# Substitutions in a minibinder against a bacterial O-methyltransferase

Our target was an O-methyltransferase from Pseudomonadota, possibly a single domain of it: MDDLPVSRETGTLLYILARSCGAKSIVEFGTSFGISTLHLAAALRDNGGGRLITSEFEPSKILRARQNLADGGLIDLVEIREGDSLKTLSINLPETIDLLLLDGAKALYREVLDLVQDRLKPGALIVADNADDCPDYLAHVRSDASGYISVPFAEDVELSRAQATIEFA

Our starting design was a 70-residue minibinder: SKKNRALYKMFGDDAPEILKIIENFLKGVIAKSKDIIKNSGDGGERERYQLALDVLQAMLAEVKALQAMP

Modelled complex:
């Protein structure tokens, strides 16, 4: 068990972000013990409903995450997918993702982004935690050609927004 | 109205303290973002930090709305 729980302050920031953009559809890479998941689901509930799909490899973490979500009365909004996220997030995703949280294995951030990017319509937000550990991901989202506009948001956290493609007449 | 009811169930009596911590954090990052925009000679950098500023200001507005709820 090497993952550390999300702090109350970090979780509250995620809640506020999801509330402020009116998120209805959220995907999380890296459930861990479900603390960030709980805050995102609370934002969905307070936004009037929605769906959170989250992926975790470790069954023991999933058990704890389910307990935390049930205790919070939020498990009805959450689908936890067990296994390799490159497989669990490759199928049966909603047509539109309003907010993507990257908080799993750092080496996979770019691959997970590529996997779901067709569902990130213009205006969708992506939060990458521990982004300083993900140089290939950062180089991509910070590139003008990527289809994202991206900025350091807080210490070690990158915020990106999906951009409209410029259409030629 | 109690728009953030799930939030108050998570934190109860601690919610005002947590919201104040978040408010102060957001104000600090907003100030830094404004300084970067003001001092930057690079239009791309100004555009990126304007994105940050827009998002941070929307978040601060949400925090203030939550603090104002009866």
């Amino acid at each position: 068990m090497d993952d550390l729980p999300v702090s109350r302050e970090t979780g509250t920031l995620l809640y506020i972000l999801a509330r402020s953009c009116g998120a209805k559809s959220i995907v999380e890479f890296g459930t861990s013990f479900g603390i960030s998941t709980l805050h995102l689901a609370a934002a969905l509930r307070d936004n009037g409903g929605g769906r959170l799909i989250t992926s975790e490899f470790e069954p023991s973490k999933i058990l704890r995450a389910r307990q935390n979500l049930a205790d919070g009365g939020l498990i009805d909004l959450v689908e936890i997918r067990e296994g390799d996220s490159l497989k669990t997030l490759s199928i049966n995703l909603p047509e539109t993702i309003d907010l993507l949280l990257l908080d799993g294995a750092k080496a996979l951030y770019r691959e997970v982004l590529d996997l779901v990017q067709d569902r990130l319509k213009p205006g969708a937000l992506i939060v990458a935690d521990n982004a300083d550990d993900c140089p290939d991901y950062l180089a991509h989202v910070r590139s003008d050609a990527s289809g994202y506009i991206s900025v350091p948001f807080a210490e070690d956290v990158e915020l990106s927004r999906a951009q409209a493609t410029i259409e030629f007449a | 109205s109690k728009k953030n009811r799930a939030l108050y169930k998570m934190f109860g009596d601690d919610a005002p303290e947590i919201l104040k911590i978040i408010e102060n954090f957001l104000k600090g990052v907003i100030a830094k973002s404004k300084d970067i925009i003001k001092n930057s000679g690079d239009g791309g950098e100004r555009e990126r930090y304007q994105l940050a500023l827009d998002v941070l200001q929307a978040m601060l507005a949400e925090v203030k709305a939550l603090q104002a709820m009866p």

Picture the site in two parts. One was helical and included the target's Arg8, Leu13, Ile16, Arg19, His39 and Asp46. The other lay on strands and presented Ile149, Val151, Phe153 and Leu159. The binder's first two helices rested on the helical part, while its third reached across both.

Every structure and outcome here came from computer prediction, and none was measured. Each candidate was built from the running best and compared with it, beginning with the starting design.

## V55Y

Val55, on the binder's third helix, sat against the target's Phe153 and Leu159. The V55Y candidate was assessed, and the predicted verdict was detrimental. Tyrosine kept the target's Leu159 but traded Phe153 for Leu125, suggesting that the ring could not settle where the compact valine had. Valine stayed.

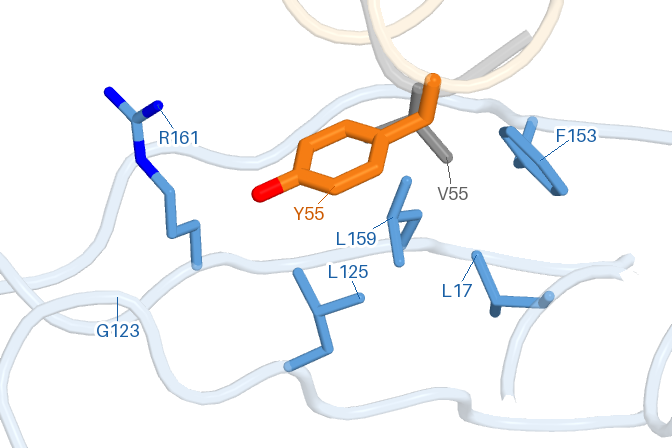
V55Y, with the old side chain in gray, the new one in orange, and target residues including Leu125, Phe153 and Leu159 in blue. Only one of the repeated predictions is pictured each time, with dashes for its possible hydrogen bonds; the text follows the consensus of the predictions, so the two can differ.

## E47T

Earlier in that helix, Glu47 leaned on the target's Ile149. With E47T, binding was expected to be poorer. Threonine only grazed that isoleucine, probably because it lacked the reach of glutamate, whose methylene groups can pack against a hydrophobic neighbor.

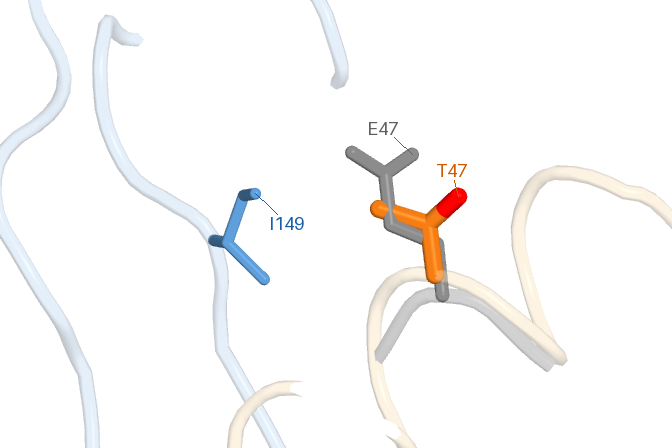
E47T beside the target's Ile149.

## I21K + M59Q

The binder's Ile21, on the second helix, just brushed the target's Glu9, while Met59, on the third, nestled among the target's Leu13, Ile16, Leu17 and Phe153. I21K + M59Q was predicted to be highly unfavorable for binding.

Lys21 remained peripheral. Gln59 kept most of methionine's neighbors and hydrogen-bonded to the backbone of the target's Leu13. Burying a polar amide in such greasy surroundings was a plausible cost, although neither substitution was tried alone.

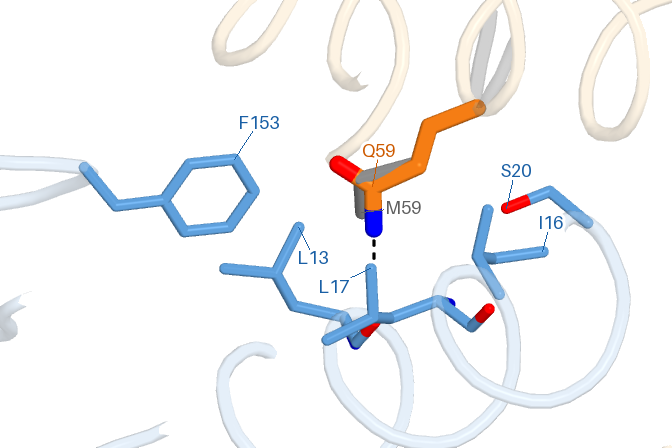
M59Q among the target's Leu13, Ile16, Leu17 and Phe153.

## R5K + L66K

Arg5, in a binder loop, lightly touched the target's Asp46, and Leu66, late in the third helix, skimmed the target's Tyr15 and Ile16. Carrying R5K + L66K, the binder formed a much weaker modelled interaction than the running best.

Lys66 packed against the target's Tyr15 and hydrogen-bonded to it, but the binder shifted, and its Ala6 and Leu7 lost contacts. The new bond apparently could not make up for a loosened first helix.

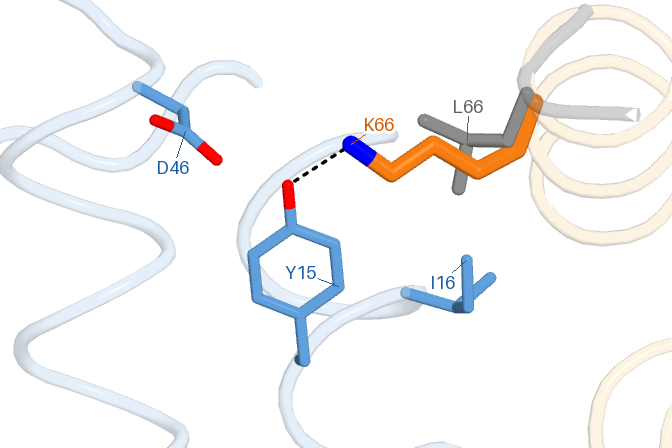
L66K with the target's Tyr15, Ile16 and Asp46.

## R5P

Now take the binder's Arg5 alone, with its glancing contact to the target's Asp46. On assessment, the computed verdict for R5P was beneficial, and it became the running best.

Proline touched that aspartate just as lightly, so the contacts did not explain the gain. Its ring restricts the backbone, which may have steadied the entrance to the first helix.

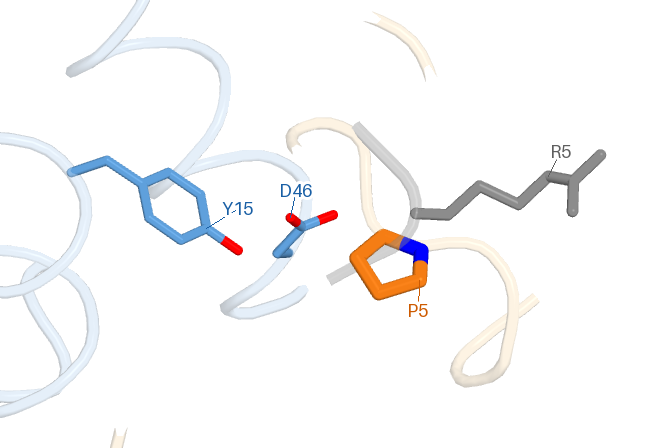
R5P near the target's Tyr15 and Asp46.

## A52L + V63F

On the binder's third helix, Ala52 met the target's Val151, and Val63 met the target's Ile16. With A52L + V63F, the prediction was for poorer binding.

Both larger residues kept their partners, and Leu52 also reached the target's Phe153. That ring gained contact with the binder's Phe25 but lost the binder's Val55. The added bulk may have rearranged the packing without improving it, though we could not assign that to either substitution.

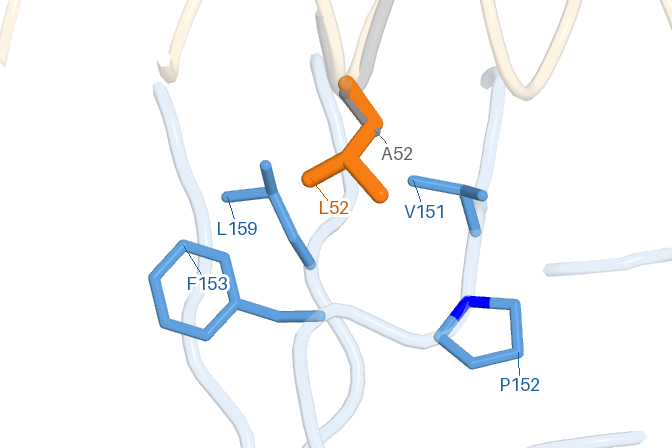
A52L beside the target's Val151, Pro152, Phe153 and Leu159.

## D14P + L66P

The binder's Asp14, on the second helix, formed a salt bridge with the target's Arg8, while Leu66 lay at the fringe of the target's Tyr15 and Ile16. D14P + L66P was computed to be very unfavorable for binding.

Neither proline held a steady contact, and the binder moved, losing packing on its first and third helices. Unlike Pro5, these prolines fell in helices, where the missing amide hydrogen and rigid ring probably distorted the backbone.

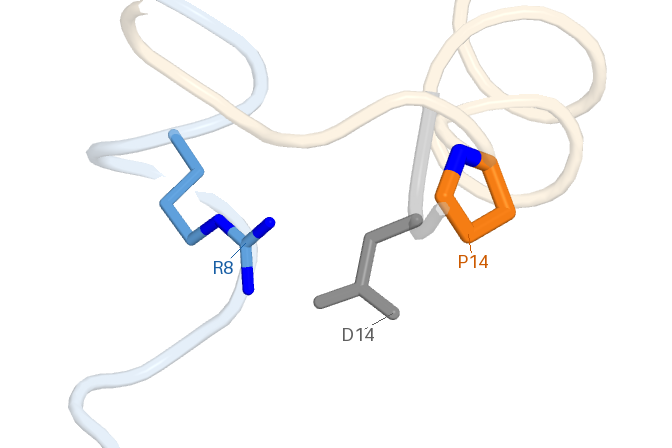
D14P and the target's Arg8.

## A6K + I22Y

Ala6, on the binder's first helix, rested on the target's Ala42 and Arg45 and made a backbone hydrogen bond to Asp46. Ile22, on the second, covered the target's Glu9, Thr12 and Leu13. Carrying A6K + I22Y, the binder was predicted to interact far more weakly than the running best.

Lys6 found no stable partner, and the binder changed position. Tyr22 hydrogen-bonded to the backbone of the target's Glu9 and packed against Thr12 and Ile16. Either larger side chain could have displaced the binder.

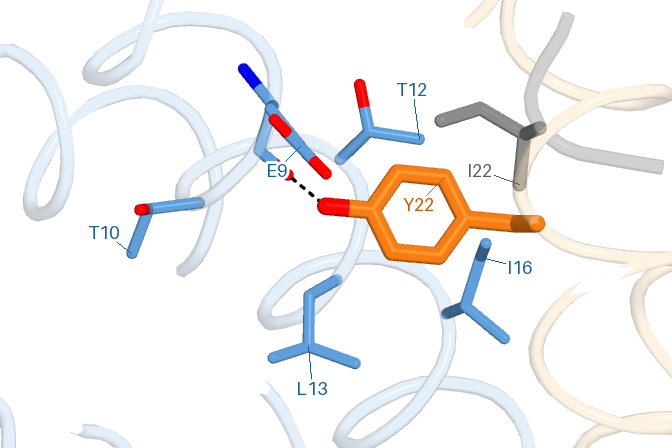
I22Y among the target's Glu9, Thr12, Leu13 and Ile16.

## I22L

Stay with the binder's Ile22, lying across the target's Glu9, Thr12 and Leu13. The I22L candidate received a predicted verdict of detrimental. Leucine kept the latter two partners but lost Glu9. Since these side chains are isomers, the position of the branch probably mattered.

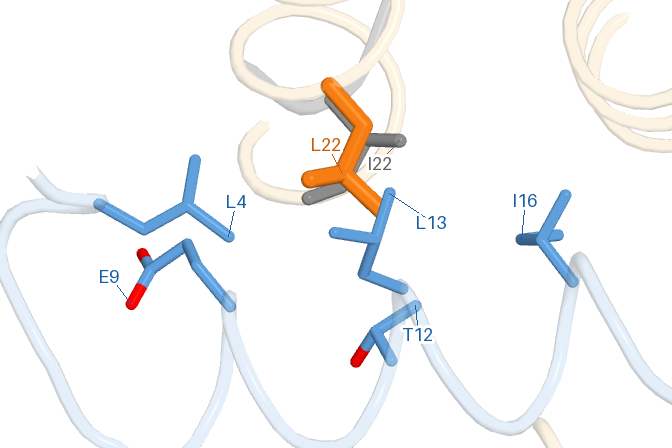
I22L with the target's Glu9, Thr12 and Leu13.

## M10A

Met10, on the binder's first helix, lay against the target's Leu38, His39 and Ala42. Once M10A was made, binding was expected to be poorer. Alanine reached only the histidine, and the binder's Phe11 lost the target's Arg8. The long side chain seemed to fill this patch and help seat its neighbor.

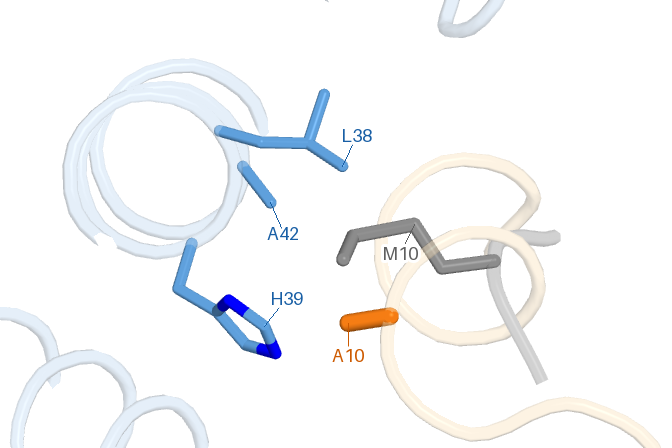
M10A facing the target's Leu38, His39 and Ala42.

## L7M

Nearby, the binder's Leu7 contacted the target's Tyr15 and made a backbone hydrogen bond to Asp46. L7M was predicted to be neutral for binding. Methionine preserved both interactions, as a similarly sized hydrophobic residue reasonably might, and was not carried forward.

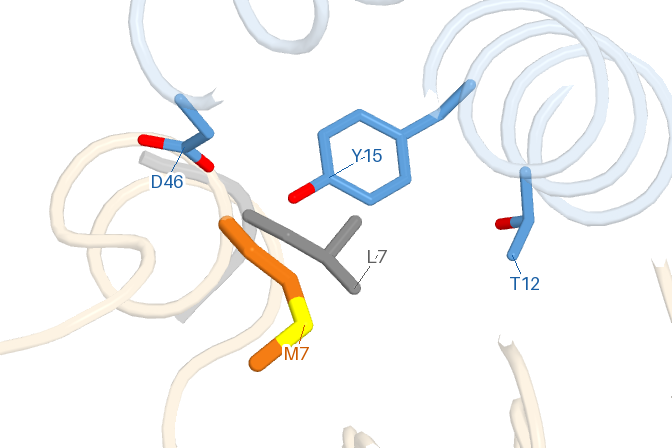
L7M near the target's Thr12, Tyr15 and Asp46.

## F11V + E62D

Phe11, on the binder's first helix, pressed against the target's Arg8 and His39. Glu62, on the third, lay along the target's Ile16 and Arg19, forming a salt bridge with the latter. Carrying F11V + E62D, the binder had a weaker computed interaction than the running best.

Val11 scarcely reached the target's Arg8 and Thr12, while Asp62 exchanged glutamate's contacts for a hydrogen bond to the target's Ser20. Lost reach at either position could have contributed.

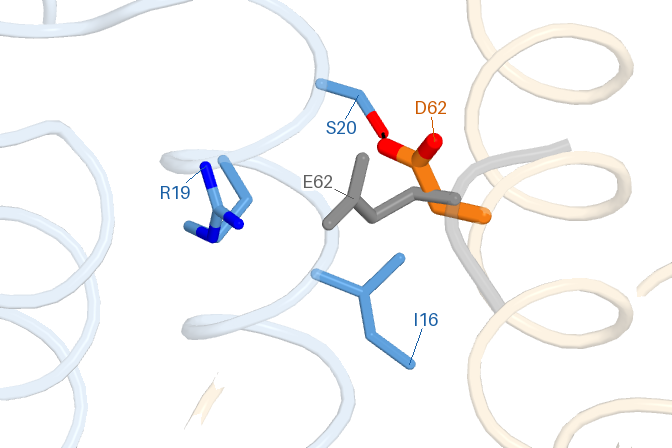
E62D beside the target's Ile16, Arg19 and Ser20.

## E62D

What about changing only the binder's Glu62, the partner of the target's Ile16 and Arg19? Assessed alone, E62D was predicted to be severely detrimental.

Aspartate packed against the target's Ser20 and hydrogen-bonded to it, leaving both former partners. The charge was unchanged, so the shorter side chain was the likely problem. The contacts did not explain why the loss was milder alongside F11V.

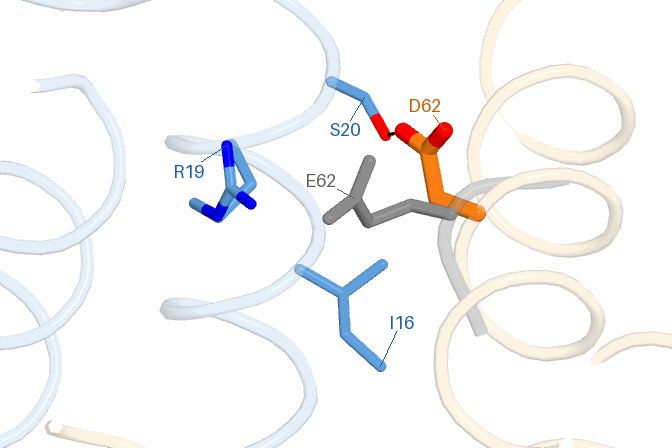
E62D with the target's Ile16, Arg19 and Ser20.

## L26M + V29M

On the binder's second helix, Leu26 and Val29 made faint contact with the target's Leu13 and Phe153, respectively. With L26M + V29M, binding was expected to be comparable.

Met26 settled against the target's Leu13, while Met29 only brushed the target's Phe153 and Ala154. Extra packing at this edge apparently added little, and the running best stood.

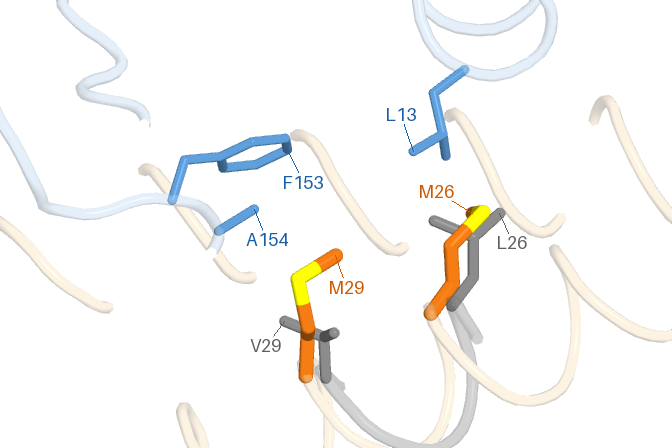
L26M + V29M near the target's Leu13, Phe153 and Ala154.

## M59Y

Return to the binder's Met59, surrounded by the target's Leu13, Ile16, Leu17 and Phe153. M59Y was modelled as strongly unfavorable for binding.

The binder could not be placed reliably, so we had no new contacts to interpret. A rigid ring with a polar tip may simply not have fitted where flexible methionine did.

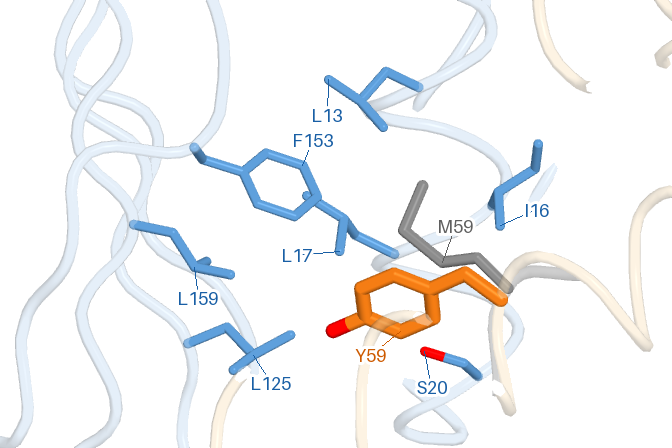
M59Y and surrounding target residues, including Leu13, Ile16, Leu17 and Phe153.

## V63Y

One turn along, the binder's Val63 rested on the target's Ile16. Carrying V63Y, the binder formed a far weaker predicted interaction than the running best.

Tyrosine hardly touched that isoleucine, and new packing by the binder's Ile21 and Leu66 did not compensate. Together with the earlier candidate containing V63F, this suggested that aromatic rings fitted poorly here.

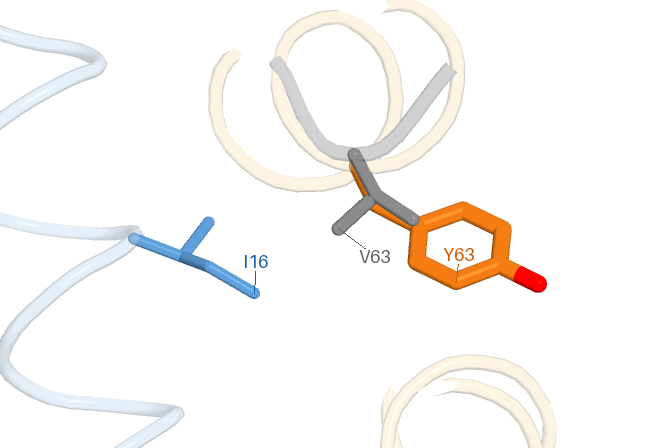
V63Y beside the target's Ile16.

## F11Y + L56A

The binder's Phe11 lay against the target's Arg8 and His39, and Leu56, on the third helix, against the target's Phe153. For F11Y + L56A, the computed verdict was beneficial, and both joined R5P in the running best.

Tyr11 kept the ring's contacts and added a hydrogen bond to the target's His39, while Ala56 still reached the target's Phe153. The target's Arg8 switched its salt bridge from the binder's Asp14 to Glu17. The added bond, reduced crowding, or both may have helped, but neither substitution was isolated.

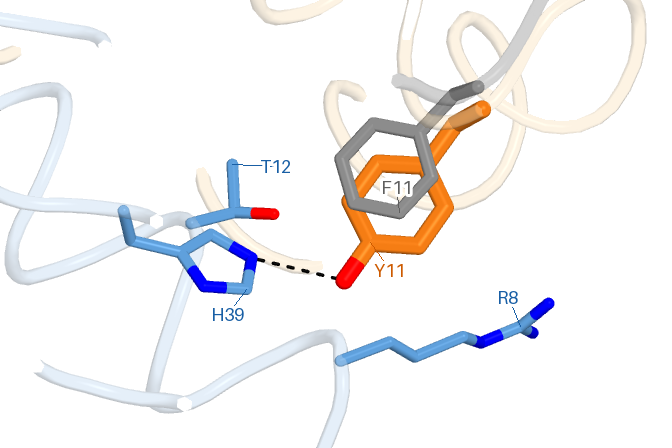
F11Y with the target's Arg8, Thr12 and His39.

## E62V

In this background, the binder's Glu62 still lay against the target's Ile16 and paired with Arg19. With E62V, binding was expected to be comparable, and glutamate was retained.

Valine gave up the salt bridge but packed against the target's Ile16, Arg19 and Ser20. Recall that aspartate had kept the charge and lost the first two partners. Packing therefore seemed to matter more here than charge.

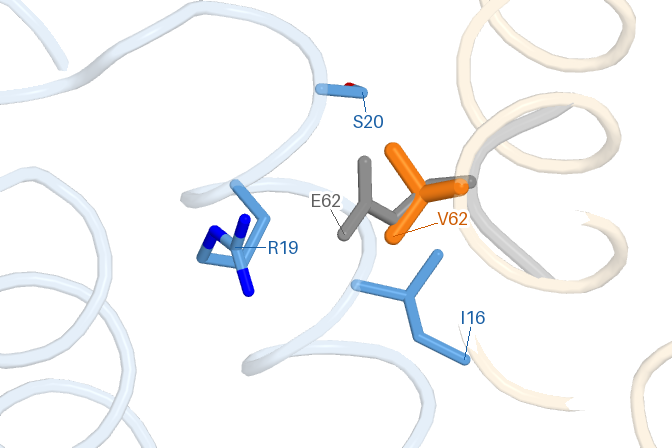
E62V against the target's Ile16, Arg19 and Ser20.

## R5P + F11Y + L56A

The best design overall carried R5P + F11Y + L56A: SKKNPALYKMYGDDAPEILKIIENFLKGVIAKSKDIIKNSGDGGERERYQLALDVAQAMLAEVKALQAMP

It was predicted to bind far better than the starting design, and its interface was modelled with confidence.

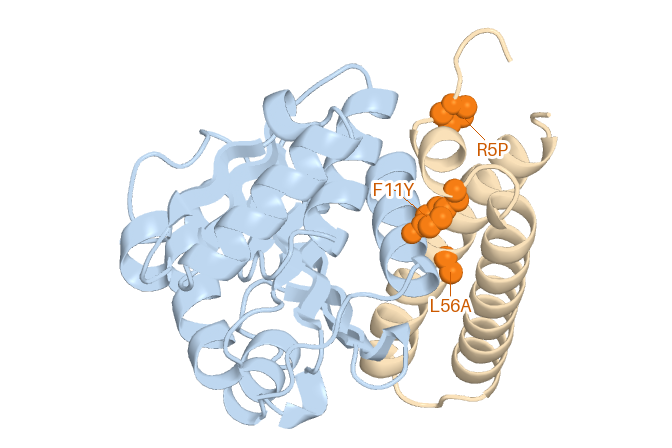
The whole final complex, with the target in pale blue, the binder in pale orange, and the side chains of R5P + F11Y + L56A as orange spheres.

So what did this target want? On the binder's third helix, the predictions favored flexible, hydrophobic Met59 between the target's helix and strands, flanked by compact Val55 and Val63. They also favored enough length at binder position 47 to reach the target's Ile149, and a side chain at 62, charged or not, that packed against the target's Ile16 and Arg19.

Elsewhere on the binder, they favored long, nonpolar Met10, beta-branched Ile22 and proline in the loop at position 5. Aromatic, hydrogen-bonding Tyr11 and small Ala56 were favored as a pair.

The predictions argued against tyrosine at binder positions 55, 59 and 63, alanine at 10 and aspartate at 62. Less directly, paired substitutions cautioned against a polar residue at 59, prolines in the helices, and changes that unseated the first helix, even when they brought a new hydrogen bond.